The surface covered by the binder was a run of short helices and connecting loops on the UPF0125 protein KU39_2879 from Piscirickettsia, where hydrophobic side chains lay among polar and charged ones. The binder was a nanobody (VHH), with three variable loops called CDR1, CDR2 and CDR3.

Target sequence: MNVEVVYGASTDEQELIKLDLENSQTTVLMALEQSGVLVKHQLAADTLECGVWNRQVKLDHLLQEGDRVEIYRALLIDPKEARRLRAAKWQC

Starting nanobody: QLQLVESGGGLVQAGGSMRLSCAASGSIYGLLMGWHRQAPGKQRELVAAISGGYANYDDSVKGRFTISRDNTKNTVYLQMNSLKVEDTAVYYCARLQGKAPEDNYWGQGTQVTVSS

The predicted pose of the binder on its target:
Amino acid sequence: MNVEVVYGASTDEQELIKLDLENSQTTVLMALEQSGVLVKHQLAADTLECGVWNRQVKLDHLLQEGDRVEIYRALLIDPKEARRLRAAKWQC
Amino acid sequence: QLQLVESGGGLVQAGGSMRLSCAASGSIYGLLMGWHRQAPGKQRELVAAISGGYANYDDSVKGRFTISRDNTKNTVYLQMNSLKVEDTAVYYCARLQGKAPEDNYWGQGTQVTVSS
């Protein structure tokens, strides 16, 4: 199964990783892991928002031949920042 | 809350080998796991990270260290070969959430001392 993973490391920098995966039941998580993008950029998959063809998908979403997984950089929420904002709002 | 317990540290002569283990209190499937180390007077630094079957290493340990995991035992390993005195540090197992160390979940650490 041929799939792609796209990650925007910065506004001017985008990584495209092409994968040829042997598993016929390939999930979004499997593609993210095998692309190496998670370990290279220290991205925890469970903190990401991902899309396939402009649709937001979950990590267990099954991919089809030729699918492109997109990591939505603008939708990533730093867990530290989210916890800080919640604590400040609810405890003030 | 995932709890992490490191083991396997100790004293080893330079050129020797050591294997560290990190037992997790729950499933590590789909998690970004890693090892950091902190030498005396230095900042804690990433040594290796693993997600799925894919690993990445700091340049100072490439070719000498291997990170692996066993999802059925919820355990992460660090095999350290060709140890050098500069590898002396407290080694921390972590569930990594990003590049900011305060967001990670840490174990208590295990001391590795490499003598010349």
């Amino acid at each position: 199964m041929n799939v792609e993973v796209v990650y925007g490391a910065s506004t001017d920098e985008q990584e495209l990783i092409k994968l040829d995966l042997e598993n016929s039941q390939t999930t979004v998580l499997m593609a993210l892991e095998q692309s190496g993008v998670l370990v290279k950029h220290q991205l925890a998959a469970d903190t990401l928002e991902c899309g396939v063809w402009n649709r937001q998908v979950k990590l267990d979403h099954l991919l089809q031949e030729g699918d492109r997984v997109e990591i939505y950089r603008a939708l990533l929420i730093d867990p530290k920042e989210a916890r800080r904002l919640r604590a400040a709002k609810w405890q003030c | 809350q995932l709890q992490l317990v490191e083991s396997g540290g100790g004293l080893v002569q330079a050129g020797g080998s050591m294997r560290l283990s990190c037992a997790a209190s729950g499933s590590i499937y789909g998690l970004l796991m890693g090892w950091h180390r902190q030498a005396p007077g230095k900042q804690r630094e990433l040594v290796a990270a693993i997600s799925g079957g894919y690993a990445n290493y700091d340049d100072s340990v490439k070719g000498r260290f291997t990170i692996s995991r066993d999802n059925t035992k919820n355990t992460v390993y660090l095999q350290m070969n060709s140890l050098k005195v500069e590898d002396t540090a407290v080694y921390y197992c972590a569930r990594l959430q990003g590049k900011a160390p305060e967001d990670n979940y840490w174990g208590q650490g295990t001391q590795v001392t490499v003598s010349s």

All structures and binding effects were computed rather than measured, and may be mistaken. Numbering runs sequentially along each chain and follows no antibody scheme. Each step made an edit to the reference, meaning the best design up to that point, which at first was the starting nanobody.

Step 1, N56E, changed Asn56 in CDR2, which rested against the target's Val39. The binder bearing N56E was predicted to engage the target far less tightly than the reference. It could not be placed reliably, so its contacts were unknown. A longer, charged side chain may have been a poor neighbour for the hydrophobic valine.

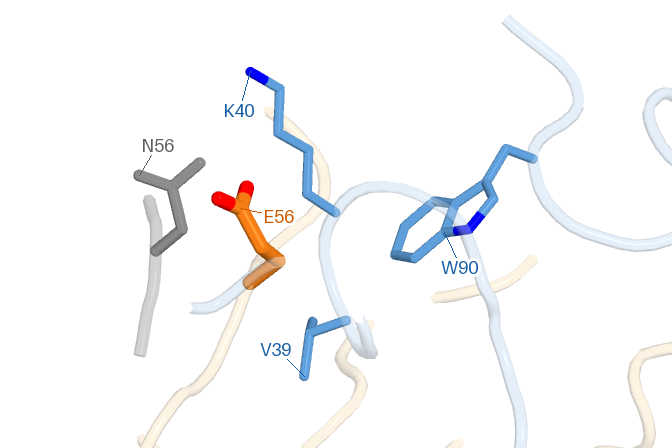
N56E, with the old side chain in gray, the new one in orange, and target residues Val39, Lys40 and Trp90 in blue. Here and below, any dashes link polar atoms that lie close in one sampled model; a bond that most other predictions lack is treated as absent in the text.

In step 2, the K99A variant was built from the reference, shortening a CDR3 lysine that lay against the target's Gln42. It was the weaker binder in the prediction, and no dependable pose emerged. Lysine offers a long hydrocarbon stem as well as a charge, and alanine was probably too short to replace that packing.

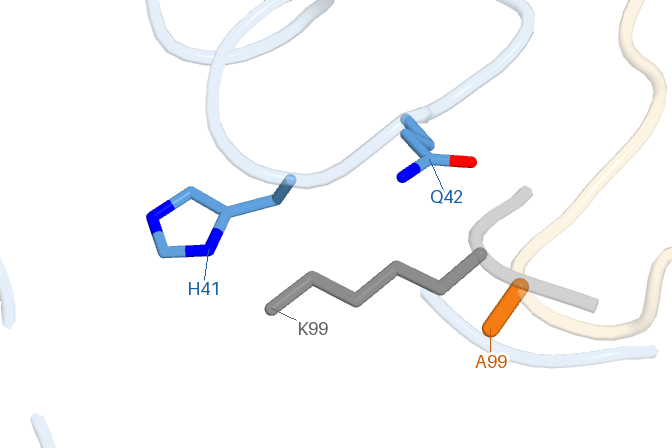
K99A, shown with His41 and Gln42 of the target.

Step 3, D103E, lengthened Asp103 in CDR3, which only grazed the target's Asp78. The D103E form was computed to perform on a par with the reference, and was not kept. Glu103 merely brushed the target's Pro79 and Arg83, suggesting that either acid sat too far out to matter much.

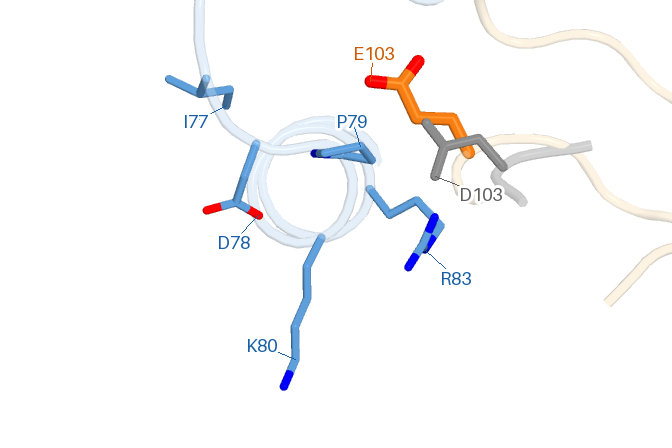
D103E, shown with target residues including Asp78, Pro79 and Arg83.

Step 4, Y54S, replaced Tyr54 in CDR2, which leaned on the target's Glu33. The binder bearing Y54S was predicted to engage the target more tightly than the reference, and took its place. Ser54 made a hydrogen bond to the backbone of Glu33. A small hydroxyl able to approach the main chain apparently suited this spot better than an aromatic ring beside an acidic residue.

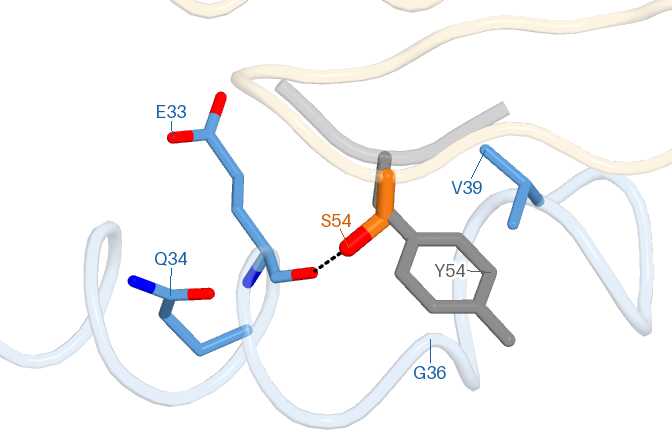
Y54S, shown with the target's Glu33, Gln34, Gly36 and Val39.

For step 5, the N56F variant was built from this new reference, putting a ring where Asn56 met the target's Val39. It was modelled as the weaker binder. Phe56 still lay against Val39, so the contacts did not explain the loss. Pairing one hydrophobic residue with another was no guarantee of improvement.

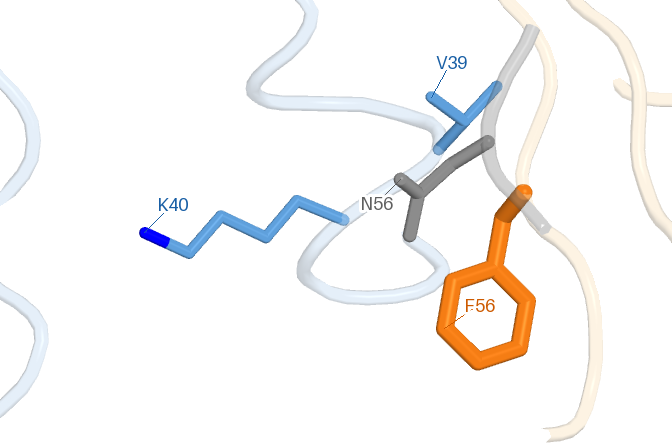
N56F, shown with Val39 and Lys40 of the target.

Step 6, A55P, changed Ala55 in CDR2, which made only glancing contact with the target's Val39. The A55P form was predicted to perform far worse than the reference, with no trustworthy placement on the target. Proline restricts the backbone and removes its amide hydrogen, so it may have distorted the segment carrying the binder's Ser54 and Asn56.

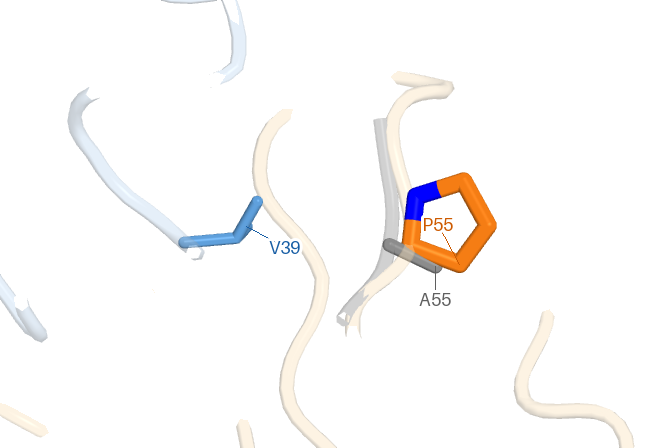
A55P, overlaid on the reference pose, with the target's Val39.

Step 7, G52F, added a side chain to Gly52 in CDR2, whose backbone formed a hydrogen bond with the target's Glu33. The binder bearing G52F was computed to engage the target far less tightly than the reference. Its pose was uncertain. Glycine permits close approach and unusual backbone angles, and a bulky ring could have taken away either.

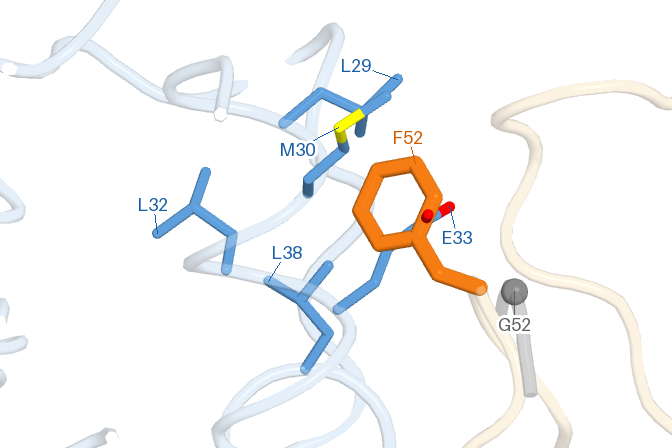
G52F, overlaid on the reference pose, with target residues including Leu29, Glu33 and Leu38.

In step 8, the S51G variant was built from the reference, in which Ser51 of CDR2 hydrogen-bonded to the target's Glu33 and nestled against its Leu38. It was predicted to be much the weaker binder, and no clear binding arrangement was found. Glycine removed the side chain and probably loosened the loop too, effects that this edit could not separate.

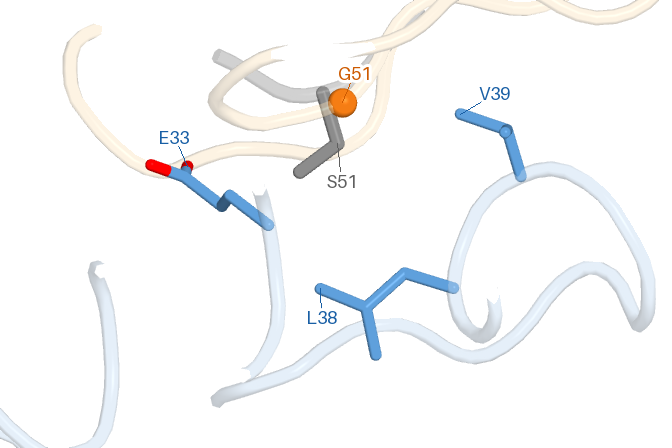
S51G, superposed on the reference pose, with the target's Glu33, Leu38 and Val39.

Step 9, R95H, changed Arg95 in CDR3, which formed a salt bridge with the target's Asp46. In the prediction, the R95H form performed far worse than the reference and could not be positioned with confidence. Histidine is shorter than arginine and mostly uncharged at neutral pH, so it was unlikely to sustain the bridge.

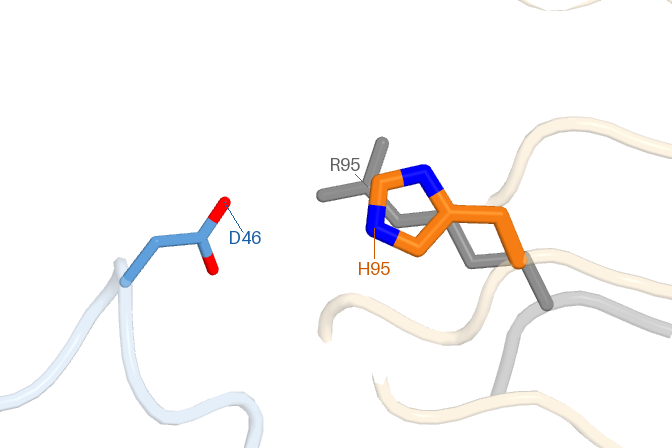
R95H, shown with Asp46 of the target.

Step 10, G52Y, returned to the glycine whose backbone bonded to the target's Glu33. The binder bearing G52Y was predicted to engage the target far less tightly than the reference. Its contacts could not be assigned. Tyrosine fared like phenylalanine despite its hydroxyl, which pointed to bulk or lost backbone freedom as the shared problem.

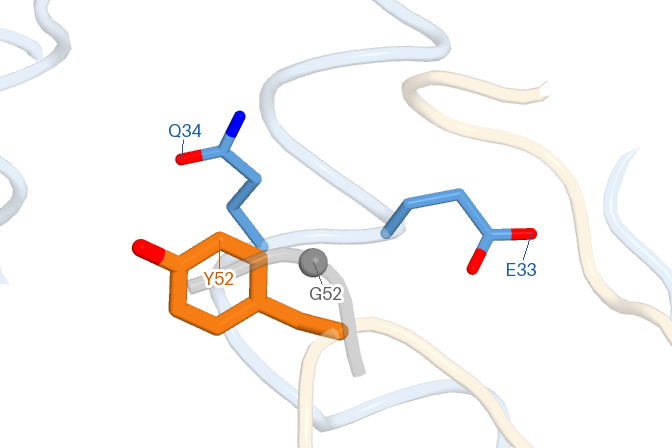
G52Y, shown with the target's Glu33 and Gln34.

For step 11, the R95T variant was built from the reference, replacing the arginine paired with the target's Asp46. It was computed to be a far weaker binder, without a reliable pose. Threonine can form hydrogen bonds, but presumably lacked the reach and positive charge that suited this aspartate.

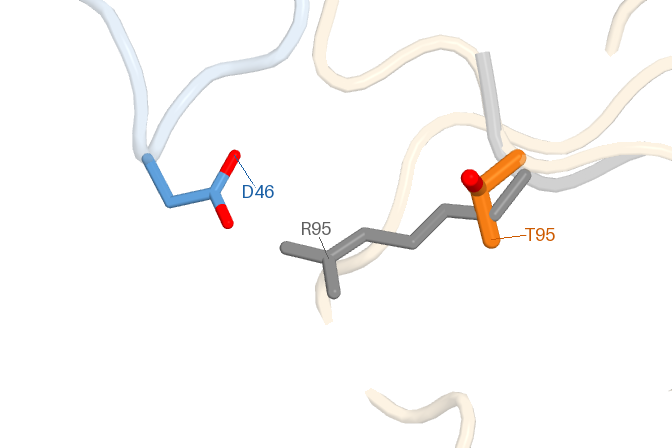
R95T, overlaid on the reference pose, with the target's Asp46.

Step 12, A49M, enlarged Ala49 in CDR2, which sat against the target's Val39. The A49M form was predicted to perform better than the reference, and the edit was carried forward with Y54S. Met49 reached both Val39 and Gln42 of the target, its flexible side chain probably filling space that alanine had left open.

Contacts also shifted elsewhere. The backbone of the binder's Gly98 gained a hydrogen bond to Gln42, while the binder's Leu32 left Val39, its framework Leu46 left Gln42, and its Ser51 lost the hydrogen bond to the target's Glu33. The gain may therefore have reflected a resettling of the wider interface.

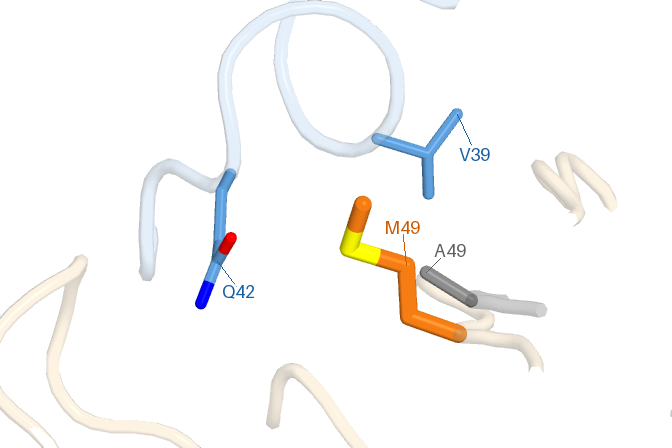
A49M, shown with Val39 and Gln42 of the target.

Step 13, R95N, put an amide in place of the arginine that still bridged to the target's Asp46. The binder bearing R95N was modelled as engaging the target far less tightly than the reference, and its placement was unresolved. Histidine, threonine and asparagine all gave up length and charge together, so the salt bridge seemed important, though the two properties were not tested apart.

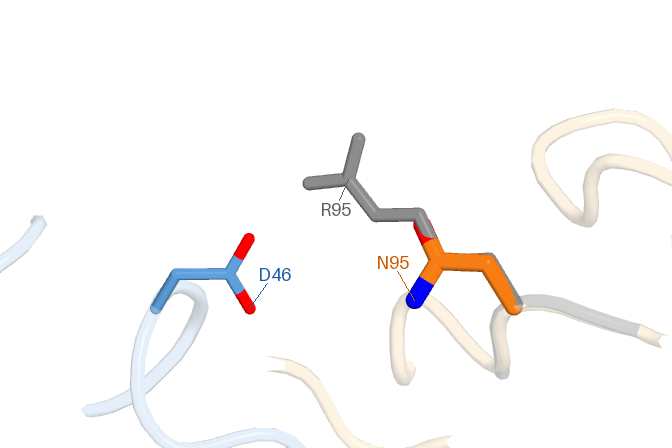
R95N, superposed on the reference pose, with the target's Asp46.

In step 14, the N56D variant was built from the reference, turning the amide beside the target's Val39 into an acid of similar size. It was the weaker binder by prediction. Asp56 kept the Val39 contact, so the cost may have come from partly shielding a charge from water. That would also fit glutamate, but phenylalanine's loss suggested a broader preference for a side chain both compact and neutral.

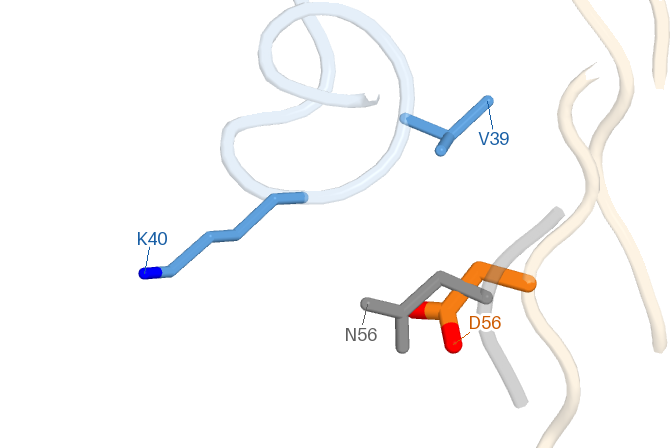
N56D, shown with the target's Val39 and Lys40.

Step 15 applied D103E to the current reference, where Asp103 had no lasting contact with the target. The D103E form was predicted to perform on a par with the reference, and aspartate stayed. Glu103 found no consistent partner either, as would be expected of a position on the fringe of the interface.

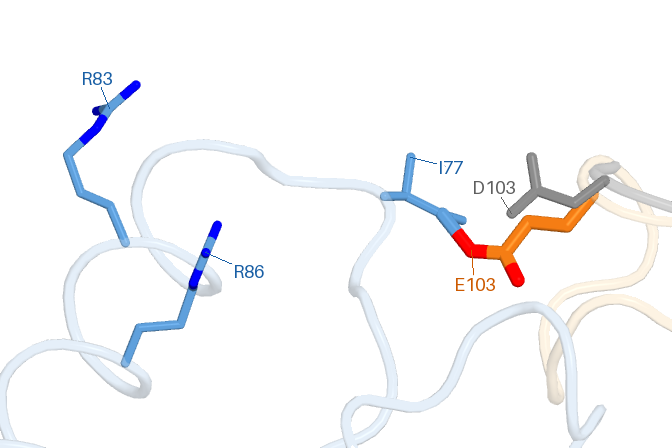
D103E, shown with Ile77, Arg83 and Arg86 of the target.

Step 16, L32S, changed Leu32 in CDR1, which lay across the target's loop residues Gln42, Leu43 and Ala44. The binder bearing L32S was computed to engage the target far less tightly than the reference. No convincing pose was obtained. A small, polar serine probably could not cover the surface that leucine had buried.

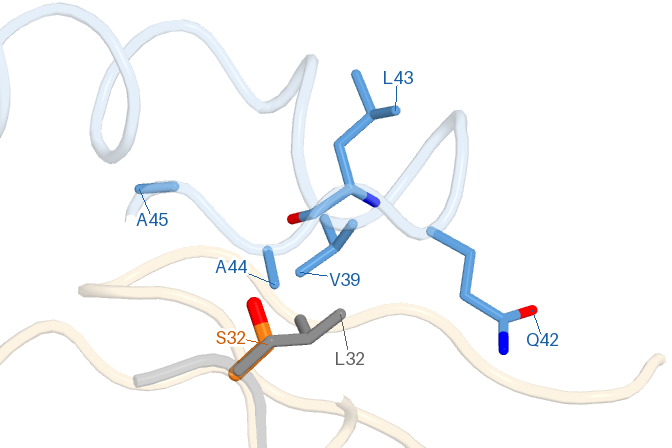
L32S, overlaid on the reference pose, with target residues including Gln42, Leu43 and Ala44.

For step 17, the L96I variant was built from the reference, in which Leu96 of CDR3 just skimmed the target's Gln42 and Ala44. It was predicted to be the stronger binder and became the reference. Ile96 settled against Gln42, and the binder's Ser51 regained its hydrogen bond to the target's Glu33. Isoleucine matches leucine in size but branches nearer the backbone, so the benefit probably came from shape.

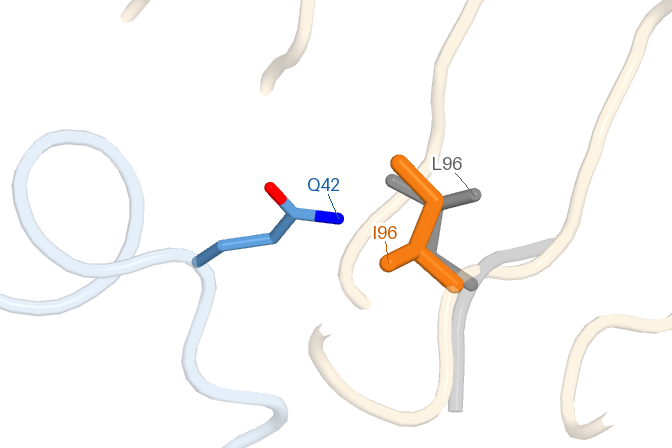
L96I, shown with Gln42 of the target.

The best design of the series carried A49M/Y54S/L96I. In the predictions it ranked far above the starting nanobody, and its interface was modelled with confidence.

Final nanobody: QLQLVESGGGLVQAGGSMRLSCAASGSIYGLLMGWHRQAPGKQRELVAMISGGSANYDDSVKGRFTISRDNTKNTVYLQMNSLKVEDTAVYYCARIQGKAPEDNYWGQGTQVTVSS

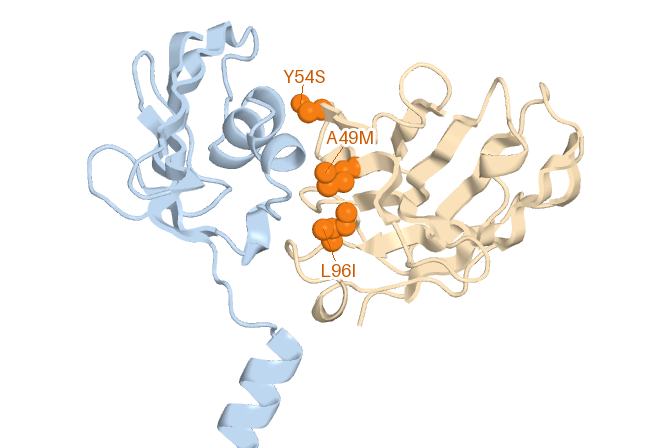
The whole final complex, with the target in pale blue, the binder in pale orange, and the A49M/Y54S/L96I side chains as orange spheres.

Taken together, the predictions favored a binder that met the target's acidic residues with well-placed polar groups. The target's Asp46 called for the long, positive Arg95. Its Glu33 was best served by small CDR2 residues, with hydrogen bonds from Ser51, from Ser54 and from the backbone of Gly52.

From the target's Val39 to Ala44, the predictions favored close packing by the binder: hydrophobic Leu32 across the loop, flexible Met49 spanning Val39 and Gln42, compact and neutral Asn56 beside Val39, and branched Ile96 and long Lys99 against Gln42. The binder's Gly98 also bonded to Gln42 and its Tyr29 rested on the target's Leu29, though neither was varied, while either acid served at binder position 103. The binder changes to avoid, by these predictions, were aromatic rings at 52, 54 or 56, acids at 56, proline at 55, and shorter side chains at 32, 51, 95 or 99.